# Side-chain preferences of a minibinder against RsbW

The target is the bacterial serine/threonine-protein kinase RsbW.

Target sequence: MSEAHVSDRIEVDAKTQNLAKVREFLHGTIKRSALPAVDINKVVLAVDEAVANIIQHGYAGRDDGKIEVQIDADDKRFTIRVIDSGISYDTARGADANKDLDMKAHVTAGSKRGLGLFIMRKVMDEVRYDSKEGQQNVLTLVKNIKA

Starting minibinder sequence: SPFVQMIKDYLESLSEENLERHLQPHFPMLDIIREALEEIPREDLPPEERRIVDDFVAALKRATTSVTRREAVDRFKADMRAYNAANQ

A model of the two together, with the target as the first chain:
Amino acid sequence: MSEAHVSDRIEVDAKTQNLAKVREFLHGTIKRSALPAVDINKVVLAVDEAVANIIQHGYAGRDDGKIEVQIDADDKRFTIRVIDSGISYDTARGADANKDLDMKAHVTAGSKRGLGLFIMRKVMDEVRYDSKEGQQNVLTLVKNIKA
Amino acid sequence: SPFVQMIKDYLESLSEENLERHLQPHFPMLDIIREALEEIPREDLPPEERRIVDDFVAALKRATTSVTRREAVDRFKADMRAYNAANQ
């Protein structure tokens, strides 16, 4: 049986045309992992949302930003970290794994970036966002791998 | 409704490549959006916006191909634009 441990990363310019490169990288790492086929599109959707959101909102329409995507996977968890130095989510905070967001809390946040976070939380087992002034933003996405 | 506007803005912000991916029947994004729109208490929506949302949900339920899913999305975007213009 193949070993399911994966540790890899890619960095791209924060431009829409580079979403395809991120997808290729993601599919390549998924193929080497234990992630079940039924979860592939969920993980792809979440990463697409995270990266697209940074491109469109994190750099205020600028095209000079960078996005790093790190993948660490073992036989139990598929973990993605999306790293940028742009504008942080207005409503982002560290969050426990929560698959069902209250729509009123989501709307009250009023953020255009809030829909992406809602979608990520619907498809991933954990969504965690760490942002500190003067440091990089780190979005952590986890999909559990069931035995 | 700020949430319905957020969904409109999101769908309008998609590149053609990303939109085409989301339109595929096996990709989960439009199903998630439909479910979220179904959960809005209808008393929270003005009558005209309520009709637009209900029409979009019904269209997504009927849409079995990327072409019909695109038609549903395009109709929703157009209806919301007209609604917003009429209420400015």

All structures and changes in binding described here are predictions, not measurements.

## Helix 3 and the edges of the interface

The first variant, I40V, leaves the modelled interaction essentially unchanged. The binder's Ile40 lies in a loop and only grazes the target's Met103, and the shorter valine makes no lasting contact. There appears to be little to lose here, and the starting design is retained.

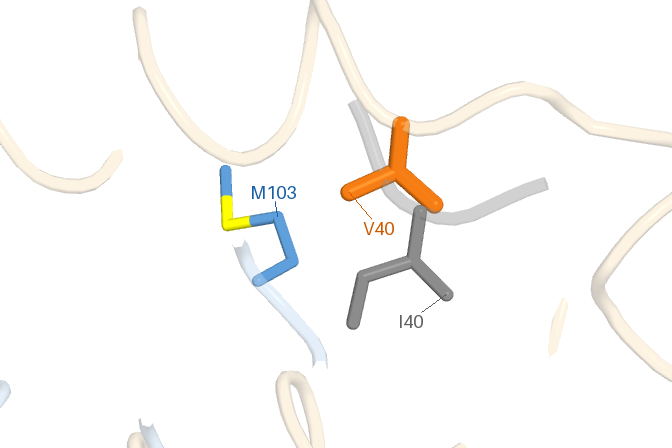
The I40V swap beside target Met103, with the old side chain in gray, the new one in orange and the target in blue. The close-ups each come from a single predicted structure, whose polar contacts are dashed; a bond that most other predictions lack is treated as absent in the text.

With N18T/I32R, the modelled interaction gets weaker. Beforehand, Asn18 in binder helix 2 hydrogen-bonds to the target's Arg23, while Ile32 in helix 3 rests against the target's Ile119 and Lys122. The variant cannot be placed reliably, so its contacts are unknown. A charged arginine may be ill suited to a greasy patch beside a lysine, and threonine may not reproduce the hydrogen bond, but the two effects cannot be separated. Neither swap is kept.

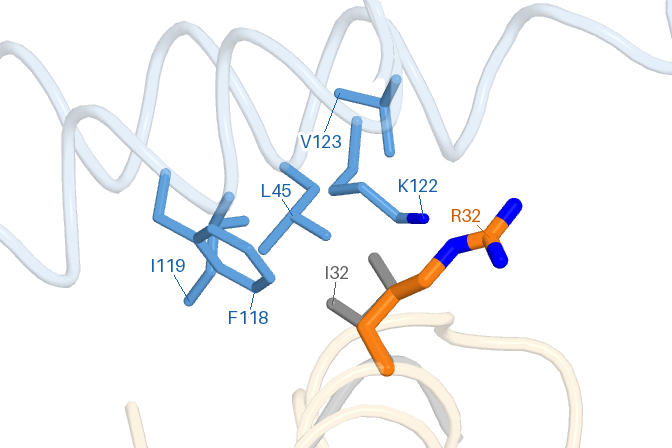
I32R, with the variant superimposed on the earlier design's pose, near target Leu45, Phe118, Ile119, Lys122 and Val123.

F3W, in binder helix 1, is computed to be neutral. Phe3 lies against the target's Met103, His106, Val107 and Leu115. Tryptophan keeps Met103 and Val107 but exchanges the others for Phe118. One set of hydrophobic contacts seems to substitute for another, and phenylalanine stays.

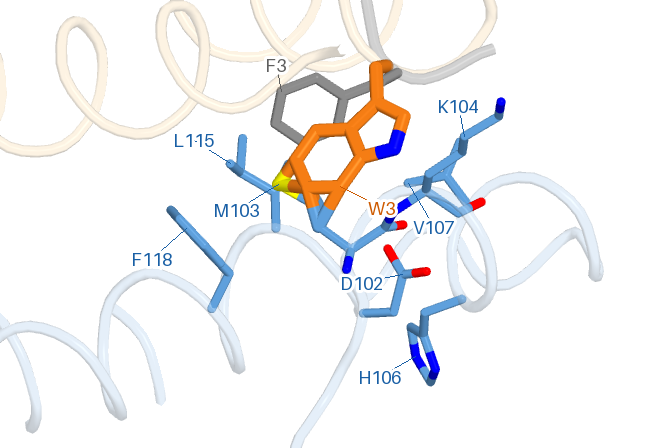
F3W among target residues including Met103, His106, Val107, Leu115 and Phe118.

The modelled interaction also holds steady with I40M, which is not adopted. Methionine is longer and more flexible than isoleucine, yet it finds no stable partner to replace the glancing contact with the target's Met103.

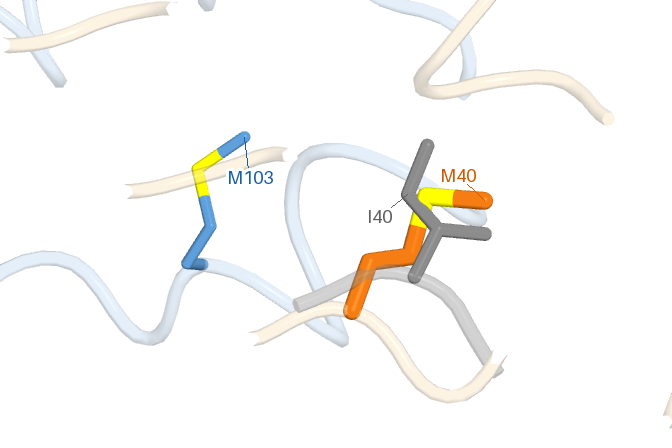
I40M, shown with target Met103.

H26V makes no appreciable difference to predicted binding. His26, in the loop between binder helices 2 and 3, just brushes the target's Asn41, whereas the valine variant has a backbone hydrogen bond to that residue. Such a bond requires no particular side chain, which may be why valine offers no advantage. Histidine remains.

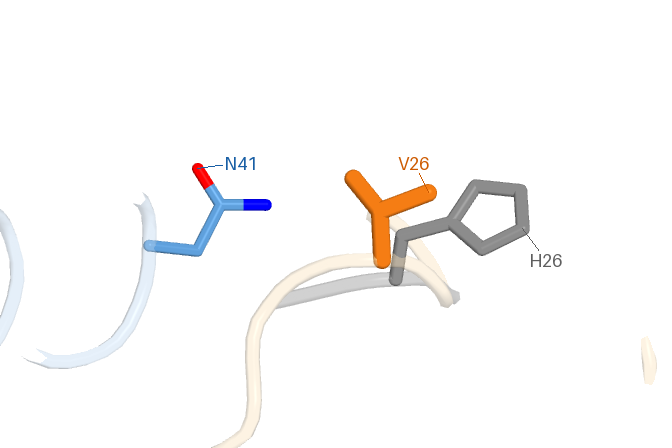
H26V next to target Asn41.

The combination F3L/H26M/I40L is computed to be neither favorable nor unfavorable. The binder's Leu3 still meets the target's Met103 and Val107 but not His106 or Leu115, and the binder's Met6 gains contact with Val107. In the binder loops, Met26 forms a backbone hydrogen bond to the target's Asn41, and Leu40 has no consistent partner. Small gains and losses may cancel, and the starting sequence is still the best design so far.

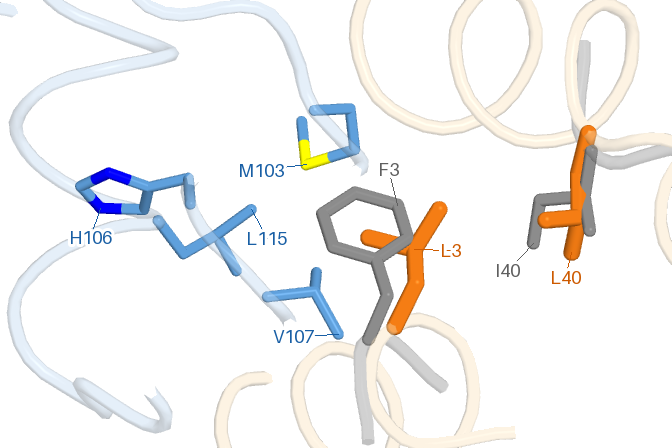
F3L and I40L with target Met103, His106, Val107 and Leu115.

## Helix 2 and its neighbors

R21H makes the modelled interaction much stronger. Arg21, in binder helix 2, forms a salt bridge with the target's Asp48, but also holds its positive charge close to the target's Arg23. Histidine, which is mostly uncharged at neutral pH, gives up the bridge and lies against Arg23. Elsewhere, the binder's His22 gains a hydrogen bond to Asp48, and its Tyr10 meets the target's Ile119. The likely explanation is that repulsion is relieved while a neighbor takes over the acid, a reminder that a salt bridge must be judged together with the charges around it. This variant becomes the best design so far.

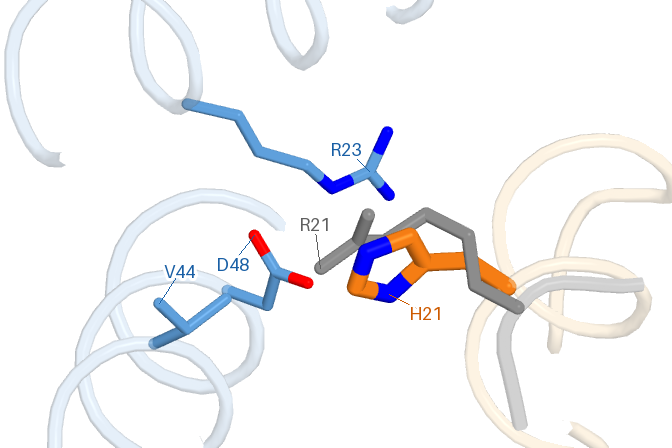
R21H with target Arg23, Val44 and Asp48.

On that background, F27L is computed to be unfavorable and is set aside. From its binder loop, Phe27 spans the target's Asn41, Val44 and Leu45, while leucine reaches only Asn41. Uncovering the hydrophobic part of that surface probably accounts for the loss.

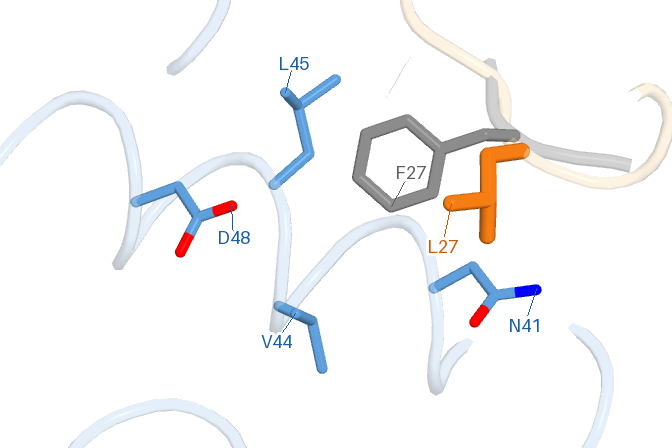
F27L facing target Asn41, Val44, Leu45 and Asp48.

Y10H leaves the modelled interaction about where it was. Tyr10 in binder helix 1 hydrogen-bonds to the target's Glu49 and sits against that residue, Leu115 and Ile119. Histidine preserves the bond and the contacts with Leu115 and Ile119, so either polar ring seems able to serve this boundary between charged and hydrophobic surface. The best design so far is unchanged.

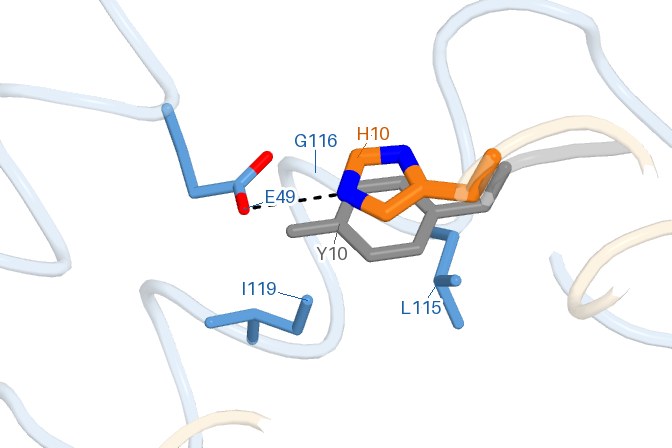
Y10H with target Glu49, Leu115, Gly116 and Ile119.

Under S13Y/E17Q/H26Y, the modelled interaction becomes much weaker. The binder's Ser13 has a backbone hydrogen bond to the target's Gln56, whereas Tyr13 leans on Gln56 and Lys112. Binder position 17 goes from skimming the target's Ala20 and Arg23 to hydrogen-bonding with Gln56, and position 26 loses the backbone bond to the target's Asn41 that histidine makes in this background. The whole binder shifts, separating its Asn18 and His21 from Arg23. The new contacts may come at the expense of a better placement, though no single swap can be blamed. All three are discarded.

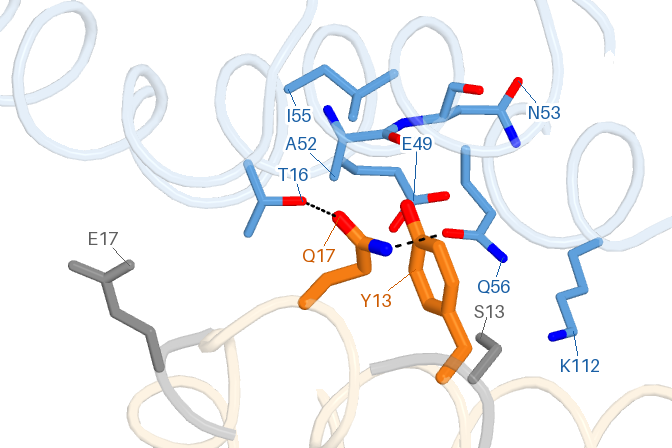
S13Y and E17Q near target residues including Thr16, Gln56 and Lys112.

## The hydrophobic surface and the adjoining acidic patch

I32W is computed to be strongly unfavorable. The binder's Ile32 fits against the target's Ile119 and Lys122, and with tryptophan in its place no dependable arrangement of the complex emerges. The indole is plausibly too bulky for the space between the helices, although there are no contacts to confirm this. Isoleucine is retained.

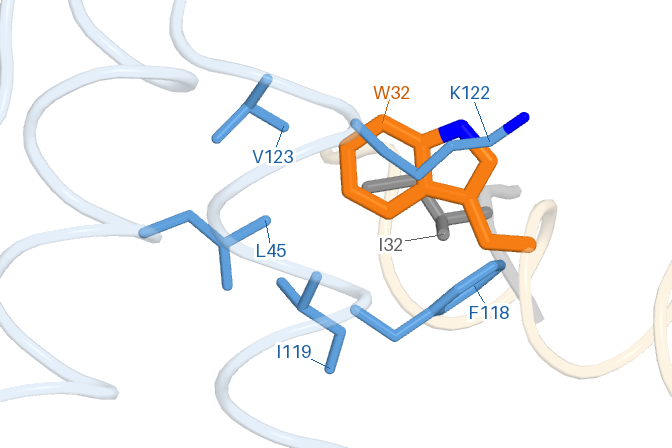
I32W with target Leu45, Phe118, Ile119, Lys122 and Val123.

With I7V/H22R/F27M, the modelled interaction gets stronger. The binder's His22 touches the target's Leu45 and hydrogen-bonds to Asp48. Arginine keeps the Leu45 contact, lies along Glu49, bonds to the backbone of Asp48 and forms salt bridges with both acids. The other swaps trim contacts: Val7 hardly reaches the target's Leu115, against which Ile7 rests, and Met27 holds the target's Asn41 and Leu45 but releases Val44. A long cationic side chain suits an acidic patch, making Arg22 a plausible source of the gain, but it is not tested alone. All three swaps are carried forward.

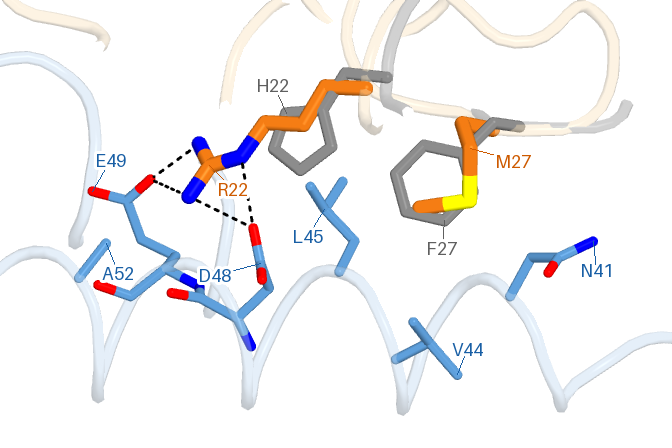
H22R and F27M with target Asn41, Val44, Leu45, Asp48, Glu49 and Ala52.

F3M has little effect on predicted binding and is not taken up. In this background the binder's Phe3 contacts the target's Met103, Val107 and Leu115, while methionine meets only Val107. The contacts do not explain why this loss costs so little, but the result agrees with the earlier tolerance of tryptophan and leucine.

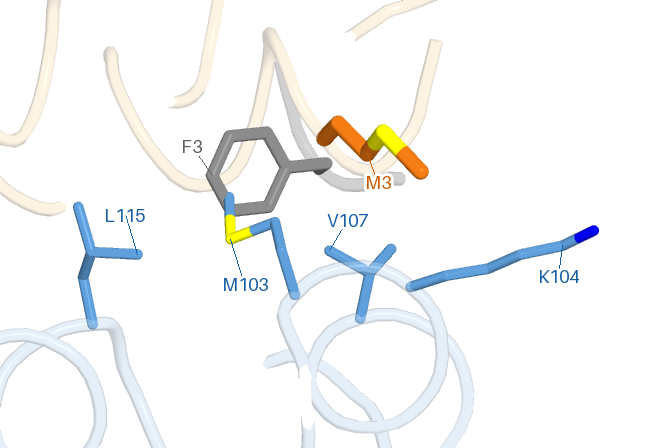
F3M beside target Met103, Lys104, Val107 and Leu115.

I32F weakens the modelled interaction sharply. The binder's Ile32 now sits against the target's Phe118, Ile119 and Lys122. Phenylalanine adds Leu45 and Val123 to these, but the binder's Ala36, a turn further along helix 3, loses contact with Phe118. The ring may prop the helix away from the target, so that a side chain touching more surface gives a poorer overall fit. The swap is dropped.

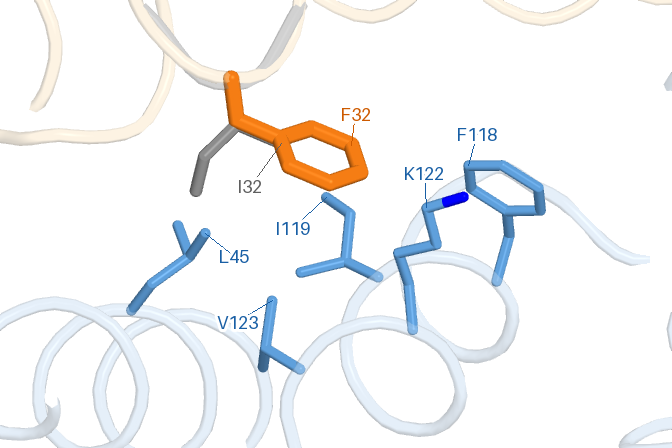
I32F, with the old binder superimposed on the new pose, among target Leu45, Phe118, Ile119, Lys122 and Val123.

The pair V7I/T65D is computed to be neutral. Restoring the binder's Ile7 recovers its contact with the target's Leu115, but the binder's Phe3 loses that same partner, and its Met6 picks up the target's Val107. Position 65, in a binder loop, has no persistent contact as either threonine or aspartate. The result suggests that I7V contributes little to the earlier gain, and Val7 and Thr65 stay.

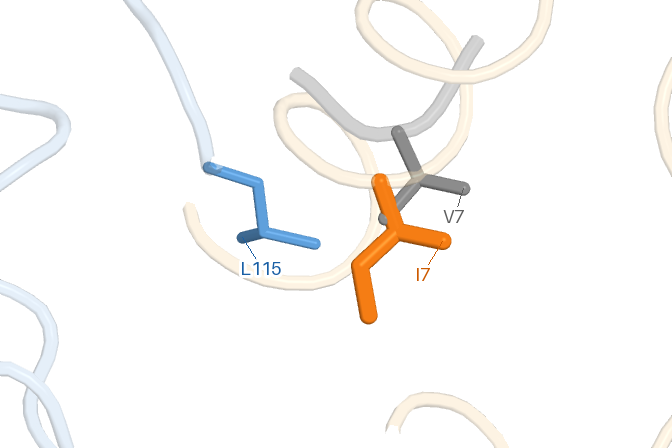
V7I next to target Leu115.

## The face toward target Arg23, Leu45 and Glu49

Y10H/H21Y is computed to be favorable. The binder's His10 keeps the hydrogen bond to the target's Glu49 and the contact with Leu115, though it no longer reaches Ile119. At binder position 21, histidine meets only the target's Arg23, while tyrosine extends across Arg23, Val44 and Asp48. The binder's Phe3 also gains the target's Phe118. Since Y10H alone is neutral in an earlier background, the gain more likely comes from Tyr21, whose larger ring covers more surface without adding positive charge. Both swaps enter the best design so far.

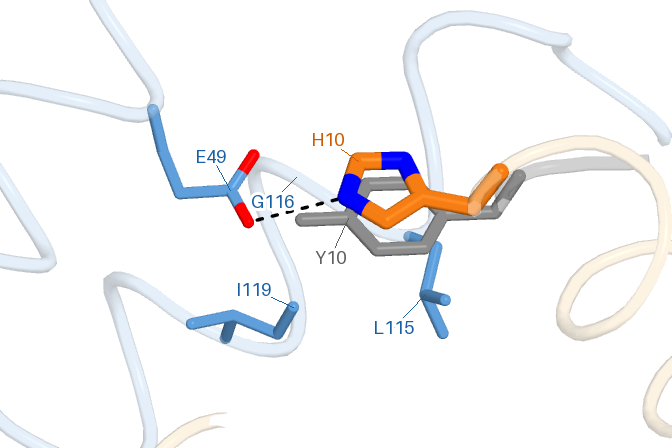
The Y10H swap of this variant, with target Glu49, Leu115, Gly116 and Ile119.

S13T/Y21Q/R22Y leaves the modelled interaction far weaker. Binder position 13 only skims the target's Gln56, before and after. Gln21 reduces the tyrosine's broad contact to a light touch on the target's Arg23, and Tyr22, though it hydrogen-bonds to the target's Glu49, cannot replace the arginine's salt bridges. The binder's Asn18, Met27 and Ile32 also lose their hold on the target's Asp48, Leu45 and Ile119, respectively. Removing both ring packing and charge pairing from helix 2 probably loosens the wider interface, but the share of each swap is unknown. None is kept.

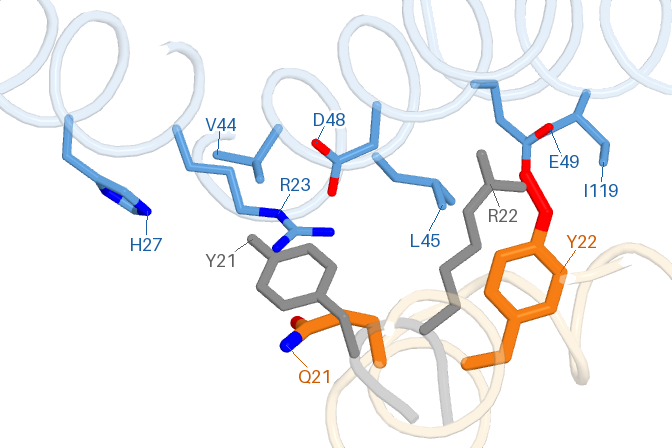
Y21Q and R22Y with target residues including Arg23, Val44, Leu45, Asp48 and Glu49.

For Y21R/I40L, the computed effect is unfavorable. The binder's Arg21 touches the target's Arg23, again bringing like charges together, and gives up Val44 and Asp48. The binder's Asn18 switches its hydrogen bond from Asp48 to Arg23, its Arg22 loses the bond to the Asp48 backbone, and its Ile32 parts from the target's Val123. Leu40 forfeits only a faint contact with the target's Met103. Because the other variants at binder position 40 are neutral, arginine is the more likely cause. The variant is set aside.

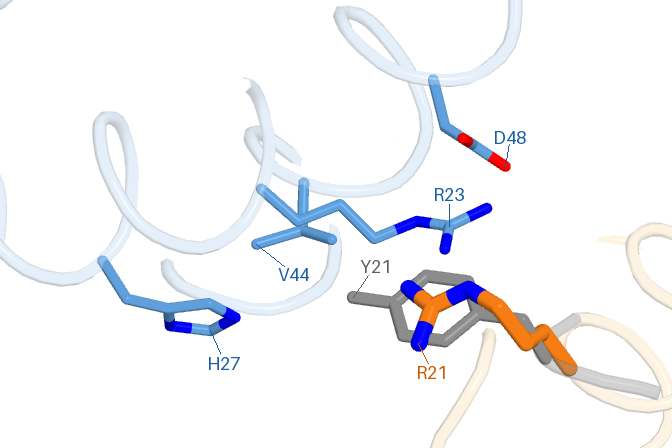
Y21R near target Arg23, His27, Val44 and Asp48.

P28Y weakens the modelled interaction. Pro28, at the start of binder helix 3, nestles against the target's Asn41 and Leu45, while tyrosine meets Asn41 and Lys42. The binder's Val7 also loses the target's Leu115, and its Met27 loses Asn41. Proline may suit this site both by covering Leu45 compactly and by fixing the backbone where the helix begins, and it is retained.

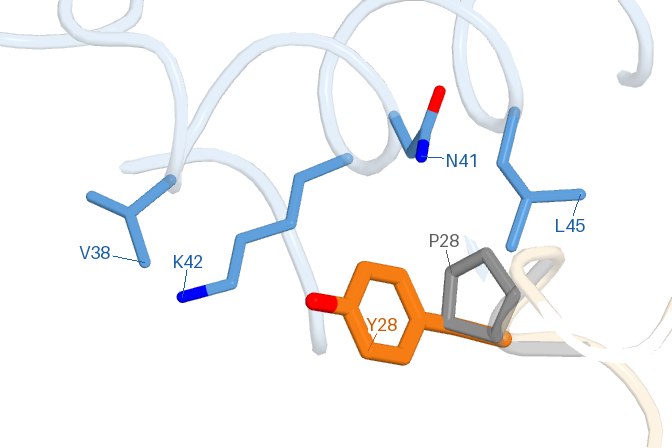
P28Y with target Val38, Asn41, Lys42 and Leu45.

## The interface as a whole

The best design overall carries I7V/Y10H/R21Y/H22R/F27M. Its modelled interaction is much stronger than that of the starting design, and its interface is predicted with confidence.

Final sequence: SPFVQMVKDHLESLSEENLEYRLQPHMPMLDIIREALEEIPREDLPPEERRIVDDFVAALKRATTSVTRREAVDRFKADMRAYNAANQ

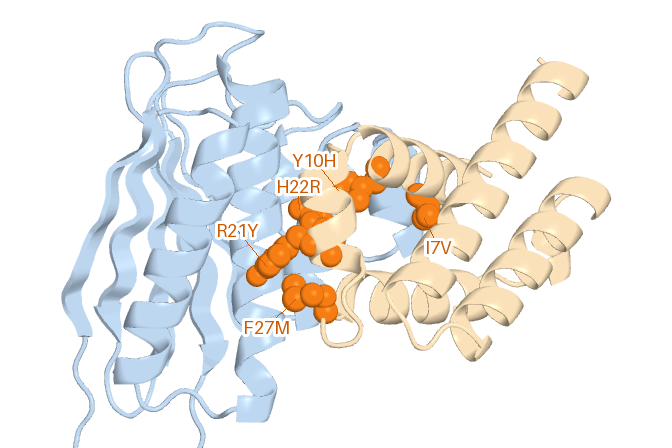
The whole final complex, with the target in pale blue, the binder in pale orange and the side chains that differ from the start as orange spheres.

The predictions favor a binder whose helix 2 matches the target's uneven charge. Binder position 21 does best with an uncharged ring, with tyrosine covering the target's Arg23, Val44 and Asp48. Positive charge appears to belong one residue along, where Arg22 pairs with the target's Asp48 and Glu49. Hydrogen-bond donors complete this region, with the binder's Asn18 serving Asp48 and either tyrosine or histidine at position 10 serving Glu49.

Around this polar center, the predictions favor hydrophobic side chains of fitting size: phenylalanine or methionine at binder position 27 and proline at 28 to cover the target's Leu45, and isoleucine at 32 against the target's Ile119 and Lys122. Binder positions 3, 7 and 40 tolerate the hydrophobic alternatives tried. The predictions argue against positive charge at position 21, large aromatic rings at 32, side chains at 27 or 28 that lose contact with Leu45, and added peripheral contacts that come with a shift of helix 2 away from the target's Arg23.